Shaping a nanobody against a phage terminase small subunit

The target is the small subunit of a phage terminase, or possibly one domain of it: MQNPELSAEIERLKKEFPGADENKMRALEGLIEQAACERIYLRRLNQQALISGLVKIHPDNPQIQQTLPVSGEIAKHSAALTNIMDKLMKHLAVDMDDEEDGLSDYE

The starting binder is a nanobody: QVQLQESGGGLEQAGDSLRLSCAASGLTWFLNAAGWFRQAPGKEREFVAYIDTEVGSTYYTNSVKGRFTISRDNAKNTVYLQMNSLKPEDTAVYYCARGVVVVSPESPEEYAYWGQGTQVTVSS

In silico complex, binder last:
Amino acid sequence: MQNPELSAEIERLKKEFPGADENKMRALEGLIEQAACERIYLRRLNQQALISGLVKIHPDNPQIQQTLPVSGEIAKHSAALTNIMDKLMKHLAVDMDDEEDGLSDYE
Amino acid sequence: QVQLQESGGGLEQAGDSLRLSCAASGLTWFLNAAGWFRQAPGKEREFVAYIDTEVGSTYYTNSVKGRFTISRDNAKNTVYLQMNSLKPEDTAVYYCARGVVVVSPESPEEYAYWGQGTQVTVSS
């Protein structure tokens, strides 16, 4: 199912790799889509956290608090997005010269 | 890969001002959180200031409120810490940090990328 918000985010992410080989972009399309999905989901989770807070406070006793599930979801998906973006940058970054080309490659 | 480079540290006298910069290289499209931490000799790294780089909301540790201001310039991919009314207890190595979404700004483990630090020394 095509989501206009998702399509726009995918295109925005692709523009962050302007020198990337088109065959690489096609091969990594699944990770690109996953990154865009995670970014949108995190934006929505963060907006929900701004409205609801990270804990539920008892209306009659503010010392009684309960952690809302949104806190755990934000942490989980932030880590997932970081991992995906690290992989994408490693394979799609226009400056790939220093990854394996250091002097250690010749020892 | 995201690399963060702090600059602007130095030796200052109490009461003076100093501005730190943190320039990011690489892709930061997914990084909505920026923060400053500091570590004095013999002490644990402590939170100083946080900014949400998309919305611009800020949060400060109590000891710097009213004296320090965090800001960002998204076009330059740079975060700043303006440090006014410096005190000797502000002496520390200052670290820039960036994260995806940070729920607890004071928690260093929520930040994915770190700079190498810049020394700030404040003499009386």

The site lies mostly on the target's helices and mixes charged, polar and hydrophobic side chains. Every structure and outcome here is computed, and none is measured. Replacements are always in the nanobody, numbered sequentially along its chain, and the residues they touch are always the target's. The starting design, our first running best, has no reliable placement on the target.

Step one changes leucine 27 to phenylalanine, phenylalanine 30 to leucine and asparagine 32 to phenylalanine in CDR1, with aspartate 52 to serine in CDR2. None has established contacts. The result is a poorer predicted binder, still without a reliable placement.

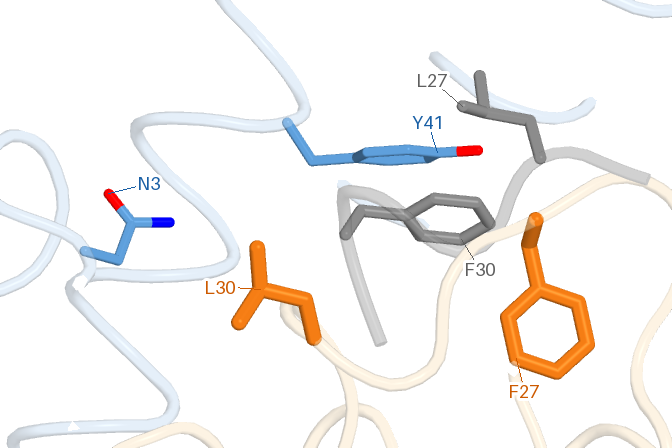
Leucine 27 to phenylalanine and phenylalanine 30 to leucine near target Asn3 and Tyr41, the old binder overlaid on the new pose, with old side chains gray, new ones orange and target residues blue. These views use one predicted model apiece and draw its polar contacts as dashes; the text goes by what most predictions agree on, which may be fewer bonds.

Step two, again from the start, takes leucine 27 to valine, phenylalanine 30 to leucine, glutamate 54 to arginine and alanine 112 to phenylalanine. Together they are predicted to be harmful, and there is no dependable interface to tell us why.

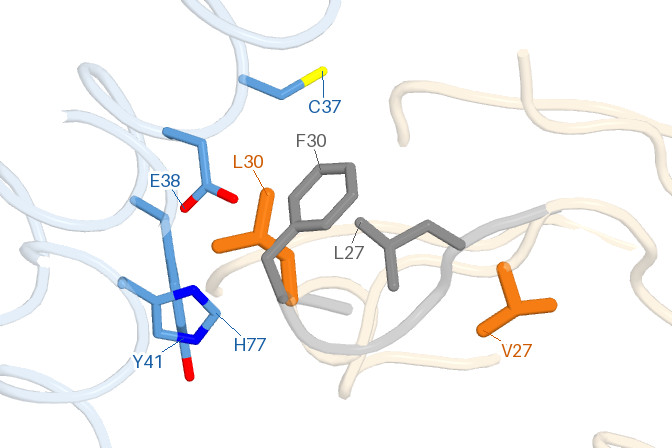
Phenylalanine 30 to leucine and leucine 27 to valine near target Cys37, Glu38, Tyr41 and His77, the old binder overlaid on the new pose.

Step three tries leucine 27 to lysine, asparagine 32 to aspartate, aspartate 52 to glutamate and, in CDR3, valine 100 to leucine. This too is a poorer predicted binder than the start, and its position remains uncertain.

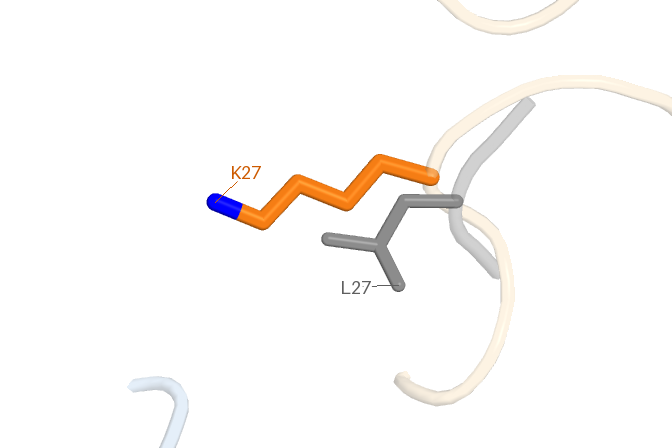
Leucine 27 to lysine, the old binder overlaid on the new pose, with no target residue close enough to draw.

Step four changes leucine 27 to isoleucine and asparagine 32 to threonine, neither with known partners. We get a better predicted binder and a new running best, now with a defined interface. Ile27 rests against target Glu16, Phe17 and Met89, while Thr32 grazes Arg39. A branched hydrocarbon plausibly suits the phenylalanine and methionine, but we cannot divide the credit between the replacements.

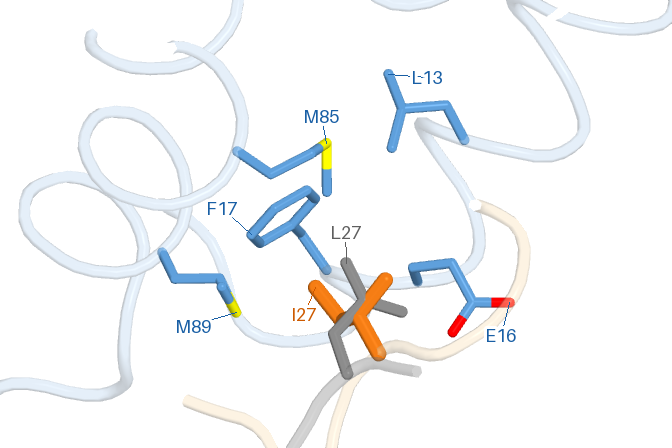
Leucine 27 to isoleucine with target Leu13, Glu16, Phe17, Met85 and Met89.

Step five makes the replacements glutamate 54 to aspartate, valine 55 to glutamine, valine 103 to asparagine and proline 105 to isoleucine. Glu54 forms a salt bridge with target Arg39, Val103 leans on Ile74, and the other two have no lasting contact. The set is predicted to be helpful and is carried forward. Asp54 keeps the bridge, Gln55 brushes Gln47 and Leu50, and Ile105 stays unengaged. Asn103 lies against target Leu54, Ser71 and Ile74, hydrogen bonding to the backbone and side chain of Ser71, while the binder's Trp29 picks up Ala35 and Ala36. Asparagine's amide offers bonds that valine's side chain cannot, a possible reason for the gain, though it is not tested alone.

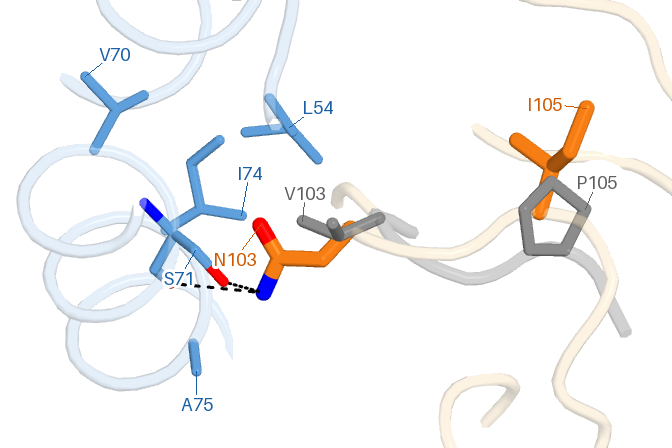
Valine 103 to asparagine and proline 105 to isoleucine, with target Leu54, Val70, Ser71, Ile74 and Ala75.

Step six takes phenylalanine 30 to leucine, aspartate 54 to arginine, valine 101 to glutamine and tyrosine 113 to tryptophan. Phe30 sits on target Leu81, Met85 and Met89, and Asp54 pairs with Arg39. Val101 fits against Leu42, Asn46 and Ile74, its backbone bonding to Ser78, and Tyr113 skims Thr82 and Asp86. The variant is a far poorer predicted binder, with no reliable placement. Arginine facing arginine could repel, and glutamine may suit a largely hydrophobic spot badly, but neither effect is isolated.

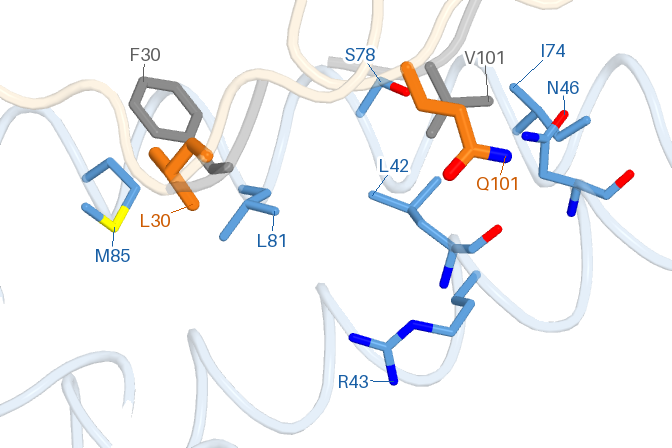
Valine 101 to glutamine and phenylalanine 30 to leucine, overlaid on the earlier pose, with target Leu42, Asn46, Ile74, Ser78, Leu81 and Met85.

Step seven pairs phenylalanine 30 to arginine with aspartate 52 to serine. The ring covers the target's leucine and methionines, and Asp52 hydrogen bonds to Asn46. The pair is predicted to be very harmful, and the placement becomes uncertain. A charge probably sits badly on that oily patch, and serine may be too short to reach Asn46.

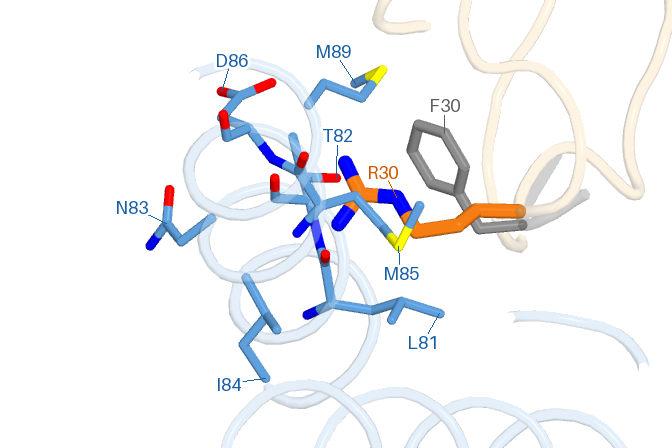
Phenylalanine 30 to arginine, overlaid on the earlier pose, with target Leu81, Thr82, Met85, Asp86 and Met89.

Step eight changes phenylalanine 30 to glycine, aspartate 52 to glutamate, glutamine 55 to serine and asparagine 103 to aspartate. The old residues meet, respectively, the methionine patch, Asn46, the edges of Gln47 and Leu50, and the surface around Ser71. Out comes a much poorer predicted binder with no dependable interface. Glycine leaves nothing to cover the patch, and aspartate's side chain cannot donate a hydrogen bond to a backbone carbonyl, so either could contribute.

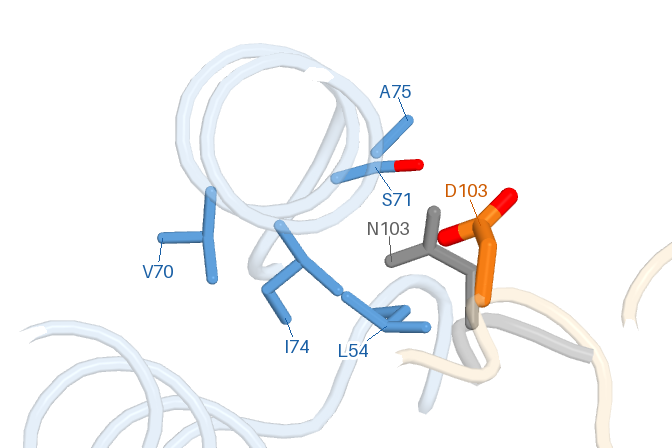
Asparagine 103 to aspartate, overlaid on the earlier pose, with target Leu54, Val70, Ser71, Ile74 and Ala75.

Step nine is tyrosine 113 to tryptophan alone, where the tyrosine only skims target Thr82 and Asp86. It is predicted to be helpful and joins the running best. Trp113 settles against Thr82, perhaps because its broader ring reaches better, and the binder's Asp54 adds a salt bridge to Arg43. This replacement was also in step six, so a useful change can hide in a losing set.

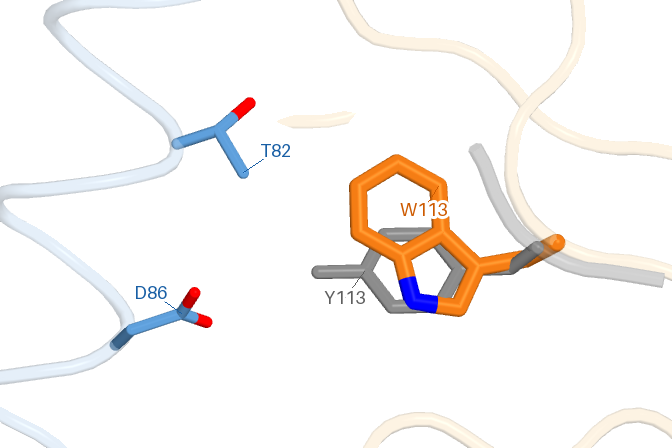
Tyrosine 113 to tryptophan with target Thr82 and Asp86.

Step ten takes aspartate 52 to glutamate, aspartate 54 to proline, valine 100 to glutamine and valine 101 to proline. The aspartates hold target Asn46 and the two arginines, Val100 rests on Ser78, and Val101 meets Leu42, Asn46, Ile74 and Ser78. This is a far poorer predicted binder, and it cannot be placed reliably. Proline has neither a charge nor a backbone NH and constrains a loop, so it may disrupt either position.

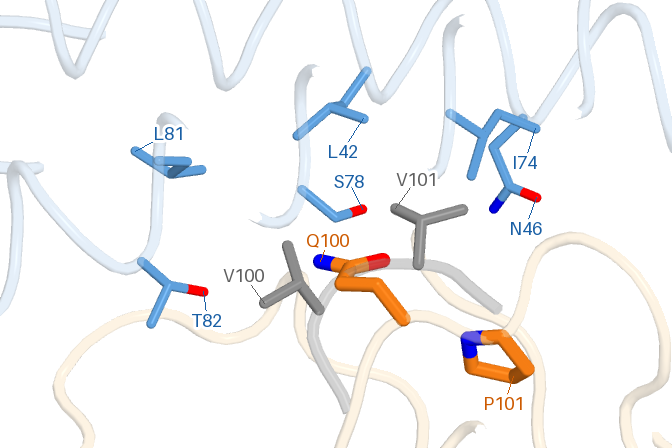
Valine 100 to glutamine and valine 101 to proline, overlaid on the earlier pose, with target Leu42, Asn46, Ile74, Ser78, Leu81 and Thr82.

Step eleven tries phenylalanine 30 to valine, aspartate 52 to glycine, aspartate 54 to lysine and asparagine 103 to serine. These positions engage the methionine patch, Asn46, the arginines and the Ser71 region. The combination is predicted to be severely harmful, leaving no trustworthy pose. Three side chains shrink and one reverses its charge, any of which might be responsible.

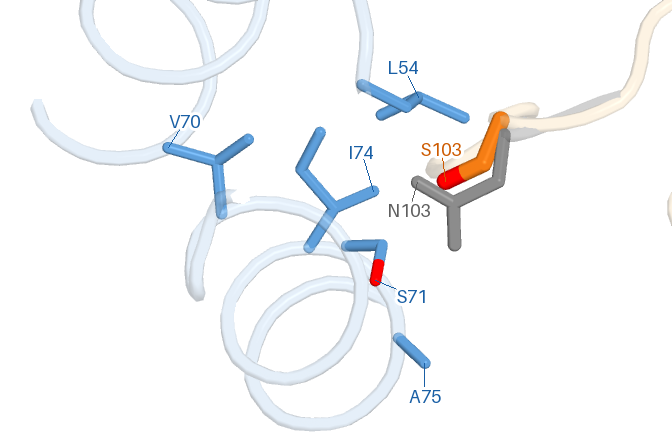
Asparagine 103 to serine, overlaid on the earlier pose, with target Leu54, Val70, Ser71, Ile74 and Ala75.

Step twelve changes only tryptophan 29 to arginine. Trp29 nestles among target Glu9, Arg12, Leu13, Glu16, Ala35, Ala36, Arg39 and Met85, hydrogen bonding to Glu9 and, through its backbone, to Arg39. That one replacement makes a much poorer predicted binder, without a reliable placement. Despite the nearby glutamates, a flexible cation apparently cannot stand in for the broad, flat ring.

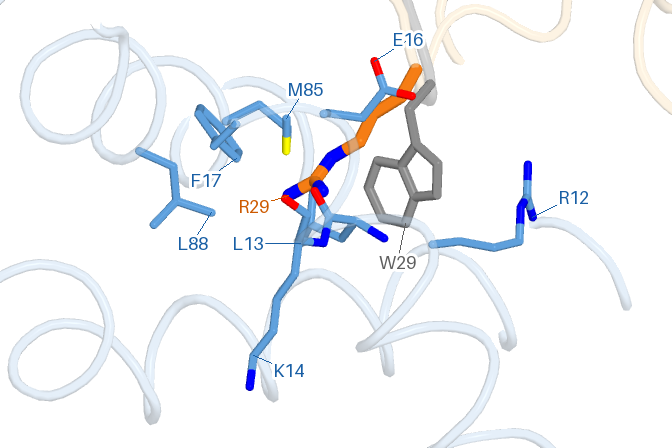
Tryptophan 29 to arginine, overlaid on the earlier pose, with target Arg12, Leu13, Glu16, Phe17, Met85 and Leu88.

Step thirteen combines isoleucine 27 to valine, phenylalanine 30 to tyrosine, aspartate 54 to leucine and valine 100 to glutamate. Ile27 touches target Glu16, Phe17 and Met89, Phe30 the methionine patch, Asp54 the arginines, and Val100 Ser78. These are predicted to be very harmful, and the pose is again uncertain. Leucine cannot form salt bridges, which may be explanation enough, so we learn little about the subtler CDR1 changes.

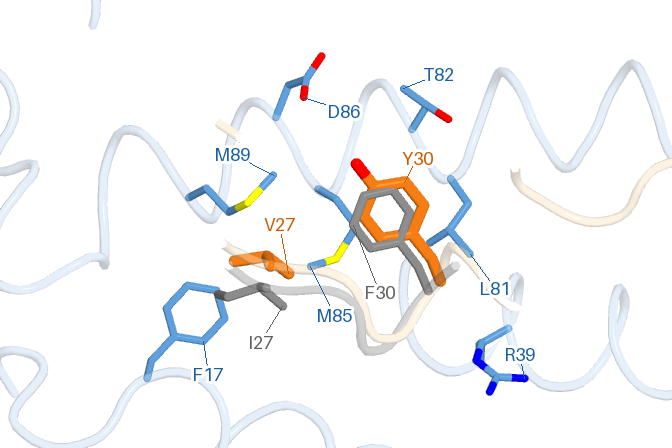
Phenylalanine 30 to tyrosine and isoleucine 27 to valine, overlaid on the earlier pose, with target Phe17, Leu81, Met85, Asp86 and Met89.

Step fourteen takes phenylalanine 30 to valine, serine 57 to arginine, valine 101 to tryptophan and asparagine 103 to tyrosine. Phe30 covers its patch, Ser57 grazes target Leu50, and Val101 and Asn103 both lean on Ile74. A far poorer predicted binder results, with no settled position. Two large rings may crowd CDR3, while valine may cover too little at position 30.

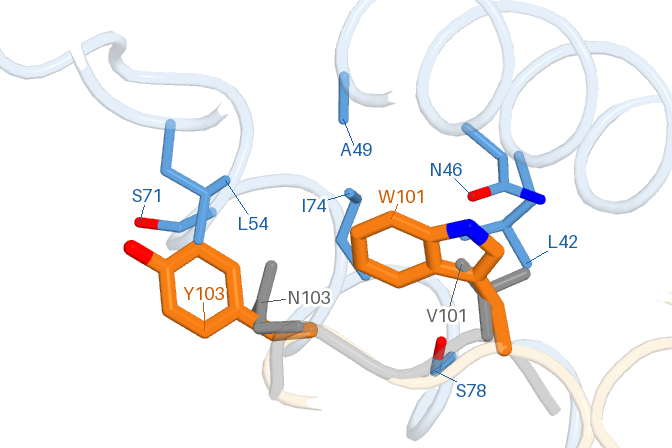
Asparagine 103 to tyrosine and valine 101 to tryptophan, overlaid on the earlier pose, with target Leu42, Asn46, Leu54, Ser71, Ile74 and Ser78.

Step fifteen is serine 57 to alanine, at that glancing contact with target Leu50. The variant is a better predicted binder and becomes the running best. Ala57 has no persistent partner, so the contacts do not explain the gain.

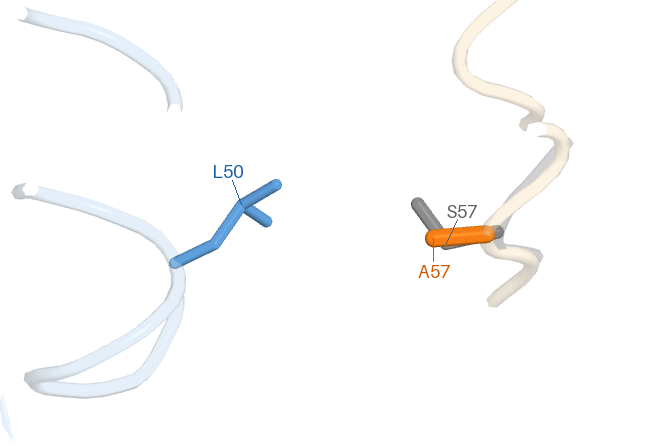
Serine 57 to alanine with target Leu50.

Step sixteen changes aspartate 54 to glycine, where the carboxylate bridges target Arg39 and Arg43. On its own, this is predicted to be very harmful, and the reliable placement is lost. The likely cause is the missing negative charge, which fits the pattern here: glutamate and aspartate both form a bridge, and every variant without an acid fares worse.

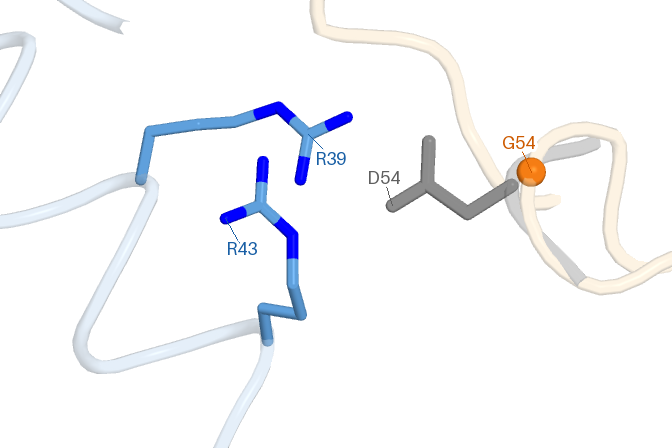
Aspartate 54 to glycine, overlaid on the earlier pose, with target Arg39 and Arg43.

The overall best comes from step fifteen and carries Ile27, Thr32, Asp54, Gln55, Ala57, Asn103, Ile105 and Trp113. It is a far better predicted binder than the start, although its modelled interface is only moderately confident.

Its sequence is: QVQLQESGGGLEQAGDSLRLSCAASGITWFLTAAGWFRQAPGKEREFVAYIDTDQGATYYTNSVKGRFTISRDNAKNTVYLQMNSLKPEDTAVYYCARGVVVNSIESPEEYAWWGQGTQVTVSS

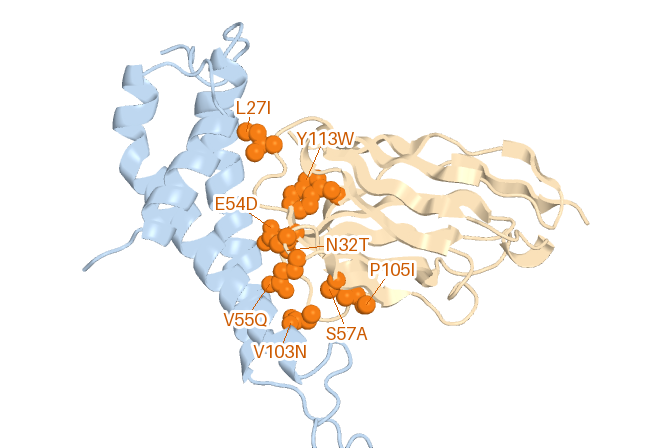
The whole final complex, target pale blue and binder pale orange, with side chains that differ from the start as orange spheres.

So what does this target want? Single replacements give the clearest answers: the predictions favor tryptophan at binder position 29 among the target's helices, an acid at 54 facing Arg39 and Arg43, tryptophan at 113 against Thr82, and alanine over serine at 57. On weaker evidence from grouped changes, they favor hydrophobic Ile27 and Phe30 over the target's Phe17, Leu81, Met85 and Met89, Asp52 bonding to Asn46, compact valines at 100 and 101 near Ser78, and Asn103 bonding to the backbone of Ser71. They argue against giving up the ring at 29 or the charge at 54 and, more tentatively, against shrinking or charging position 30 or putting proline or bulky rings at the CDR3 contacts 101 and 103.